Mutating a minibinder against a YbaK-family domain

A phenylalanine stands out in this binding site, an aromatic ring on a strand surrounded by arginines. It belongs to the target, a YbaK/aminoacyl-tRNA synthetase-associated domain-containing protein from an Acidobacteriota bacterium, which a 90-residue minibinder meets with several strands and their loops. Structures and outcomes are computed rather than measured, with each verdict on binding drawn from a predicted interface.

Target sequence: MQGSRGEAYHAGKNLLRAMPEELRAAVGRGEDRRMSDRAVLRRIVDLLEGAGCPYELIEHPPARTAREAAAARGTPLELGTKAILLKYDGEFGIFALNASRQIRSALIRRGLRVRRTRFAQREELLAMTGLEPGAVPPFGEPVLPFPLFADPSALAGAAMVFTAGCRSVSIRMATADYRLIARPRVLPFAR

Starting binder: MSNLKEQVEKILGENSEGIDVSIEGGKDLEYLELEHEDKRVQFEKVEDNKYSAYFPDKDDEEHPIPKTKDNISDEEVLEIVKEFLKEVKQ

Predicted starting complex, target first:
């Protein structure tokens, strides 16, 4: 197996200033037909920097799953937050939970008083967000055009880490800041 | 001859303890979801005698993009439901 293909970042408020010129240029390009993972990453960084929020940018090899991302970052799985695009009665929403937990669909149906739930198919995710599986961040508007829900498990730790719209870039931040900035609707849906 | 929805309801009515069930449809089965712990299967009707089935990806449980099996007949829906129940009871 080859080593990391990405650059390691220890900390930084200013992603664009800390990044190599080639990566900065890619993040700065405004055009994206399907909300590319660079566009979403830029929106997250803009949101956090606009709020004056401390955060750590972690570059790592591309990861498909929360377990892979935790391994690539060298962080415990339970520090991770995963976000899932899910359809409920014809609507889509982002559901955030601790990476060690799983969605129990029945709890979403009860909590939102809906009859059908289904995880988004890969094609739906790409069409609506431009993202690959594993890149979905735990943010709704203005980052992604969906309602945002969080299980209490996503908010239990003092800090959290998540993939930030790109399979090779994660952000670590204080949970208290995340609550104020992302403003999720809290309901239990993890088991 | 019972329709698929009635057949599914009969099988589940006898065997669904501990299983989260969602069934939707009027005259026809339009949607079925069965969930027990980490086991899940979902069916959406595409047209008469044709369903798409969605299963958890065991290797991708943390990125729950379902594995999809298309062109599932009514008979296959019943077979999959019976297998799900057998696995849950083990």
């Amino acid at each position: 197996m080859q080593g990391s293909r990405g650059e390691a970042y220890h900390a930084g408020k200013n992603l664009l200033r800390a990044m190599p010129e080639e990566l900065r240029a890619a993040v700065g390009r405004g055009e994206d037909r399907r909300m590319s993972d660079r566009a979403v990453l830029r929106r997250i960084v803009d949101l956090l920097e606009g709020a004056g929020c401390p955060y750590e940018l972690i570059e790592h090899p591309p990861a498909r799953t929360a377990r892979e991302a935790a391994a690539a970052r060298g962080t415990p799985l339970e520090l991770g937050t995963k976000a899932i695009l899910l359809k409920y009665d014809g609507e889509f929403g982002i559901f955030a939970l601790n990476a060690s937990r799983q969605i129990r669909s029945a709890l979403i149906r009860r909590g939102l008083r809906v009859r059908r739930t289904r995880f988004a198919q890969r094609e739906e995710l790409l069409a609506m967000t431009g993202l690959e599986p594993g890149a979905v961040p735990p943010f709704g508007e203005p980052v992604l055009p969906f309602p945002l829900f969080a299980d209490p498990s996503a908010l239990a730790g003092a800090a959290m880490v998540f993939t930030a719209g790109c399979r090779s870039v994660s952000i670590r931040m204080a949970t208290a800041d995340y609550r104020l900035i992302a403003r999720p609707r809290v309901l239990p849906f993890a088991r | 001859m019972s329709n698929l929805k009635e057949q599914v309801e009969k099988i589940l009515g006898e065997n669904s303890e501990g299983i989260d069930v969602s069934i939707e449809g009027g005259k026809d089965l339009e949607y079925l979801e069965l969930e027990h712990e980490d086991k899940r299967v979902q069916f959406e009707k595409v047209e008469d005698n044709k369903y798409s089935a969605y299963f958890p990806d065991k290797d991708d449980e943390e990125h729950p993009i379902p594995k999809t099996k298309d062109n599932i007949s009514d008979e296959e829906v019943l077979e999959i439901v019976k297998e799900f129940l057998k696995e849950v009871k083990q």

The phenylalanine is target F119. Each step mutates the parent, the best design so far.

Step 1. S22M, in the binder's first strand, leaves predicted binding about the same and is not kept. Methionine still rests against target R109 but cannot make serine's hydrogen bond to the backbone of target R115, so that bond appears dispensable.

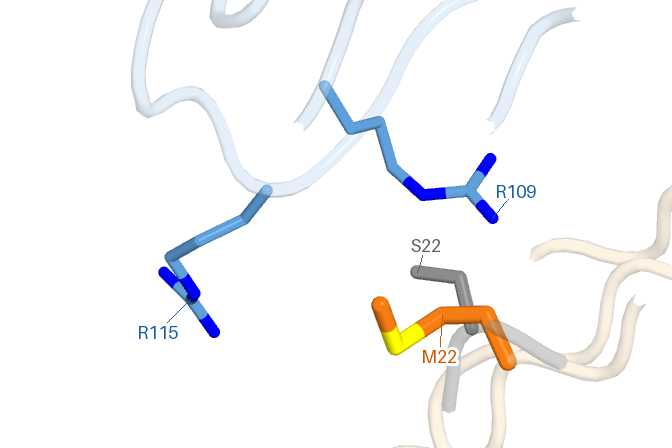
S22M beside target R109 and R115, with the old side chain gray, the new one orange and target residues blue. Dashes in these pictures mark polar contacts in a single prediction; the text follows the consensus of the predictions, so the two can differ.

Step 2. I23R, next along the strand, gives a poorer predicted binder and is dropped. Neither side chain contacts the target steadily, yet binder D20 loses its salt bridge to target R104, binder E35 its packing there, and binder E37 its backbone hydrogen bond to target R191. Replacing a strand-favoring hydrophobic residue with a charged one may disturb the supporting sheet.

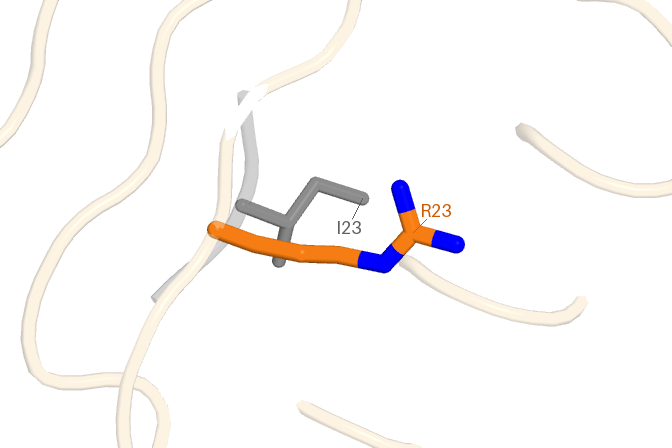
I23R, with no target residue near enough to be drawn.

Step 3. E61D, in a binder loop, makes no appreciable difference to the modelled interaction, and the parent stays. Glutamate only grazes target Q102, whereas aspartate hydrogen-bonds to it through its own backbone. Binder R40 gains a hydrogen bond to target S105, but reduced packing by binder E24 and H63 may offset these gains.

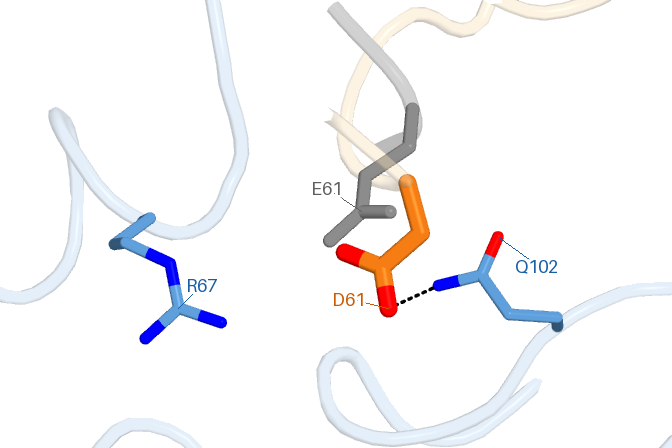
E61D near target R67 and Q102.

Step 4. Q42R, in the third strand, is expected to hurt and is discarded. Glutamine hydrogen-bonds to the backbone of target T117, while the mutant cannot be placed reliably. A long, positive side chain plausibly fits badly so near target R118.

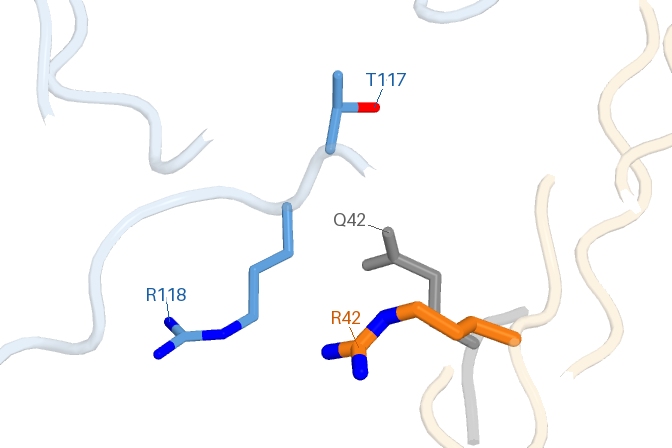
Q42R beside target T117 and R118.

Step 5. With D20P, E30Y and T68V together, the modelled interaction gets weaker, and the parent stands. Binder D20 pairs with target R104 and touches A106, while binder E30 and T68 just brush target R116 and Q121, respectively. The mutant's position is uncertain. Losing negative charge or putting proline into a strand could be costly, but no single mutation can be blamed.

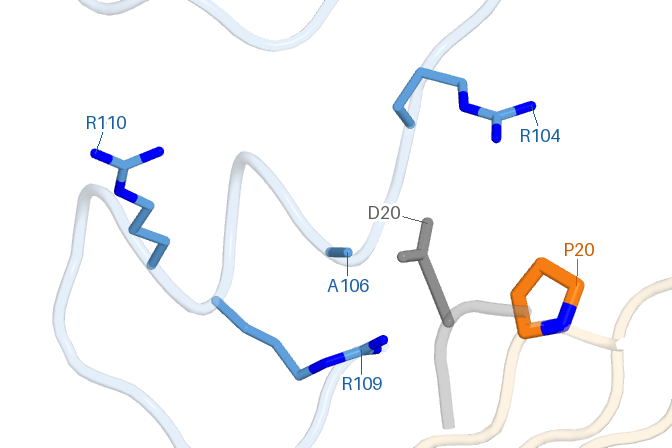
D20P with target R104, A106, R109 and R110.

Step 6. D20R, E30Y and Q42E make a far poorer predicted binder and are rejected. There is no dependable model of the new contacts. Reversing the charge of binder D20 could turn its attraction to target R104 into repulsion, though the accompanying mutations may contribute.

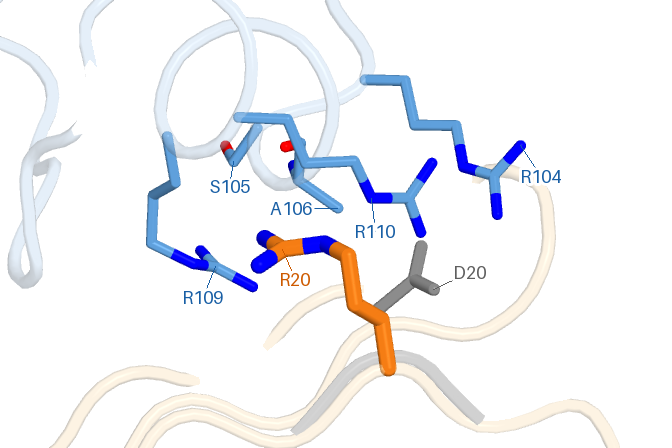
D20R, laid onto the parent's pose, near target R104, S105, A106, R109 and R110.

Step 7. E35I, in the second strand, weakens the modelled interaction and is not kept. Glutamate lies against target R104 and S105 and accepts a hydrogen bond from the S105 backbone. Isoleucine cannot do this and finds no lasting contact. Binder E24 also parts from target R116, and binder R40 comes near target R104, where like charges may repel.

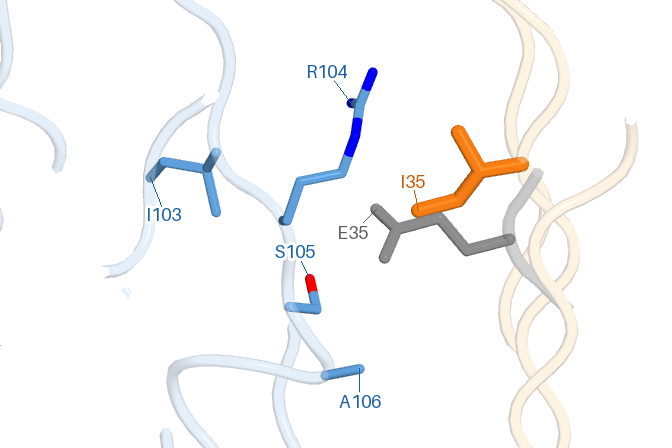
E35I beside target I103, R104, S105 and A106.

Step 8. E35L, E37K and R40V together are expected neither to help nor to hurt, so the parent remains. Leucine only skims target R104, while the binder loses E37's backbone bond to target R191 and R40's contact with target F119. Binder P56 now meets F119, and binder Y31 and Y54 hydrogen-bond to target R109 and R118, respectively. These gains, or the removal of R40's charge, may explain why losing E35 is tolerated here.

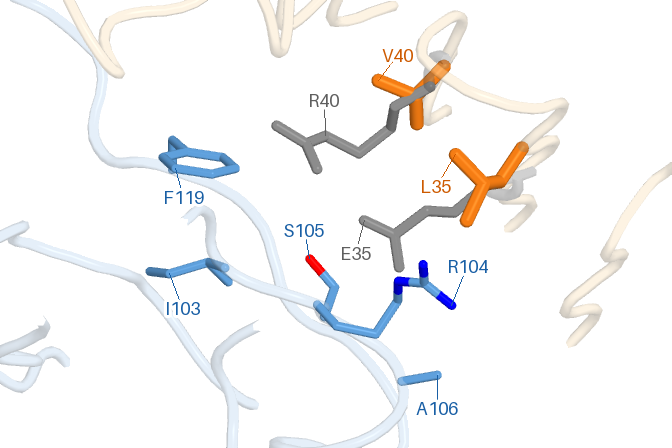
E35L and R40V with target I103 to A106 and F119.

Step 9. H63E, in the binder loop, leaves the modelled interaction about as strong and is not adopted. Histidine lies against target R64, T65 and G134, with hydrogen bonds to the backbones of R64 and G134. Glutamate exchanges these for a salt bridge to R64. With other contacts also shifting, the trade appears even.

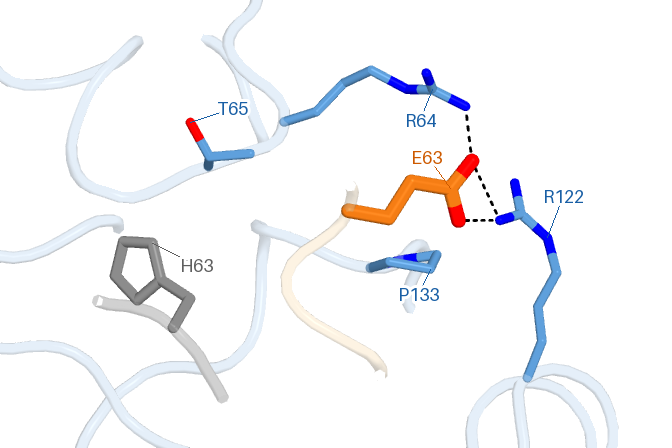
H63E, with the old binder laid onto the new pose, near target R64, T65, R122 and P133.

Step 10. E24K, in the first strand, is expected to hurt greatly and is dropped. Glutamate forms a salt bridge with target R116, and the mutant has no trustworthy placement. Repulsion is a likely cause, since lysine would face target R115 and R116.

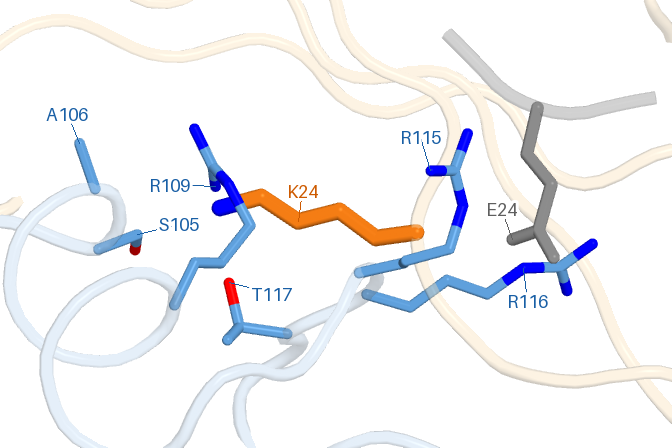
E24K, laid onto the parent's pose, with target residues including R109, R115 and R116.

Step 11. P64G, in the binder loop, gives a better predicted binder, which becomes the parent. Proline sits against target I84 and F119, which glycine hardly reaches. Elsewhere, binder E35 gains a hydrogen bond to the backbone of target A106 and binder E44 settles against target R118, although binder E24 loses its salt bridge to target R116. A more flexible loop may let the sheet seat itself better.

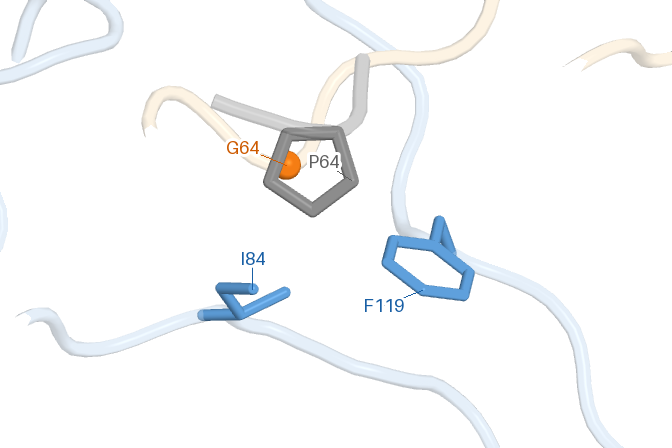
P64G beside target I84 and F119.

Step 12. Y54W, in the fourth strand, yields a poorer predicted binder and is set aside. Both rings lie against target R118 and Q121, but binder E44 loses its new packing against R118. The larger ring may crowd its neighbors in this parent, though the contacts explain little.

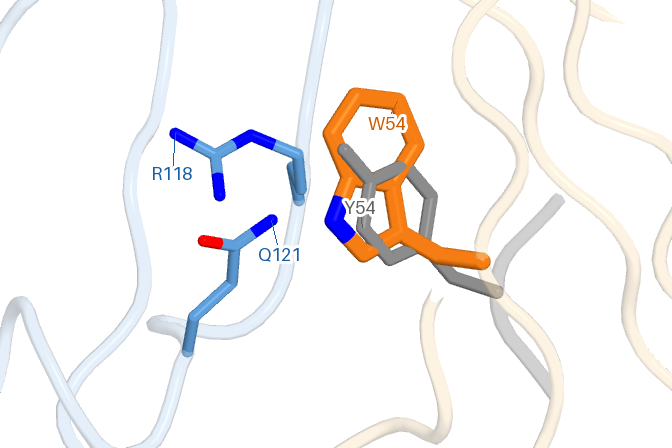
Y54W beside target R118 and Q121.

Step 13. With Q42V the modelled interaction gets much stronger, and the mutation joins P64G in the parent. Valine gives up the hydrogen bond to the backbone of target T117 but retains the contact that glutamine now has with target R118. Binder P66 gains packing against target Q121, and binder T68 a hydrogen bond to it. A compact, uncharged, strand-favoring residue may allow a closer fit than glutamine or arginine does.

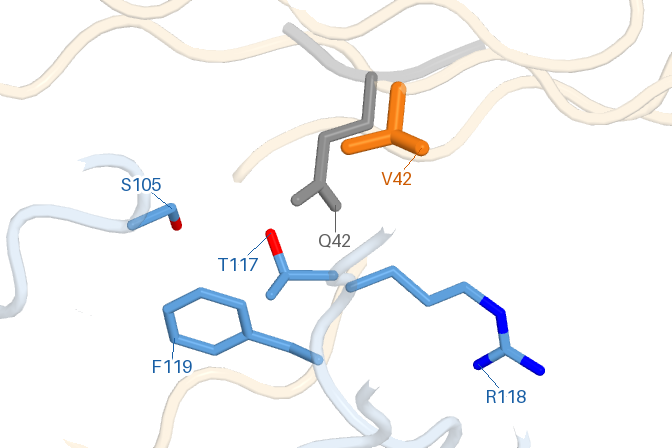
Q42V with target S105, T117, R118 and F119.

Step 14. E61Y is expected to hurt and is not carried forward. Where glutamate scarcely reaches target Q102, tyrosine leans on it and on target R67, also hydrogen-bonding to the arginine. Binder H63, however, no longer rests against target G134. That loss, or the missing negative charge, may outweigh the added contacts.

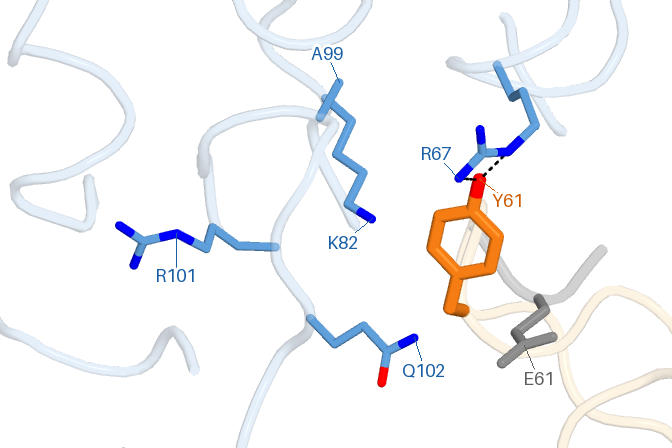
E61Y among target R67, K82, A99, R101 and Q102.

Step 15. Y54F, E62N and H63V jointly weaken the modelled interaction, and the parent is retained. Phenylalanine preserves the contacts with target R118 and Q121. Binder E62 has a salt bridge to target R67 and hydrogen bonds to the A66 and R67 backbones; asparagine instead touches target T65 and bonds to K82. Valine meets target R64, T65 and P133 without histidine's hydrogen bonds. The lost polar contacts are a plausible cause, but the mutations are not tested separately.

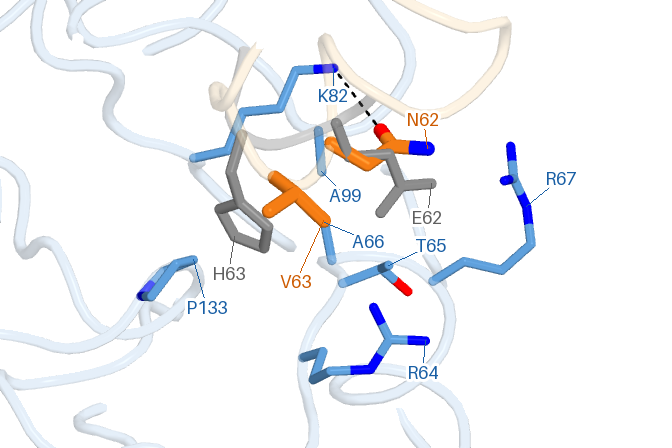
H63V and E62N with target residues including R64, T65, R67, K82 and P133.

Step 16. E24D, Y31W and Y54W together are expected to help, and all are kept. Aspartate preserves the charge at binder position 24, whose salt bridge moves from target R115 in this parent to R116. Binder W31 gives up tyrosine's hydrogen bond to the target T117 backbone but spreads across R116, T117 and R118; a broad ring suits the flat faces of arginines. Binder E33 now bonds to that backbone and binder E30 pairs with target R116, while binder E44 loses its salt bridge to target R118. Binder W54 keeps tyrosine's partners. Since Y54W alone is unfavorable in an earlier parent, it may either suit its new surroundings or be a cost that the others outweigh.

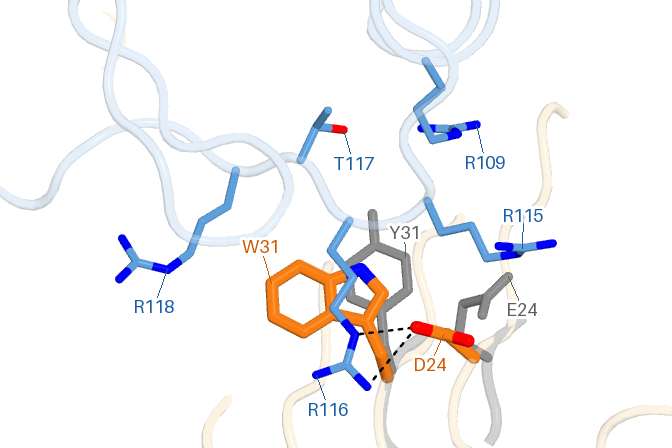
Y31W and E24D with target R109 and R115 to R118.

The best design is that of step 16, a far better predicted binder than the start, with a confidently modelled interface. It carries E24D, Y31W, Q42V, Y54W and P64G.

Final binder: MSNLKEQVEKILGENSEGIDVSIDGGKDLEWLELEHEDKRVVFEKVEDNKYSAWFPDKDDEEHGIPKTKDNISDEEVLEIVKEFLKEVKQ

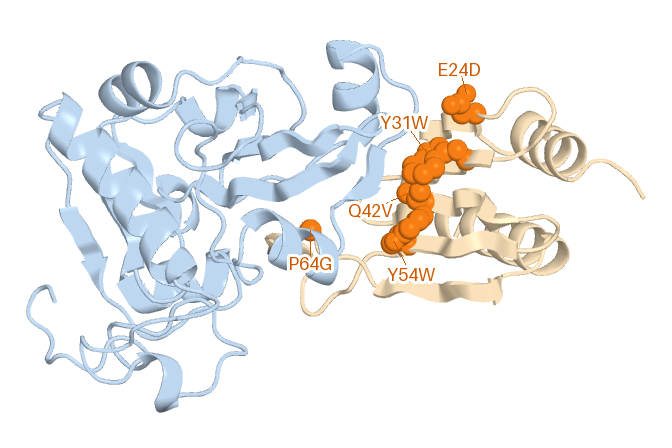
The whole final complex, with the target pale blue, the binder pale orange and side chains that differ from the start as orange spheres.

For this target, the predictions favor an acidic sheet facing the arginines: binder D20 pairs with target R104, D24 and E30 with R116, and E33 with R109, while binder E35 hydrogen-bonds to target S105. Around target R118 they favor compact valine at binder position 42, the largest gain from a single mutation, flanked by aromatic rings at 31 and 54. The tryptophans there are supported only in combination.

In the binder loop, the favored arrangement has glycine at 64, an acid at 61, E62 against target R67, and histidine or glutamate at 63 near target R64. Binder I65 covers target R122 and P133, and P66 meets target Q121. The predictions argue against positive residues at binder positions 23, 24, 42 and probably 20, against isoleucine alone at 35, and against assuming that extra contacts, such as those of tyrosine at 61, will strengthen binding.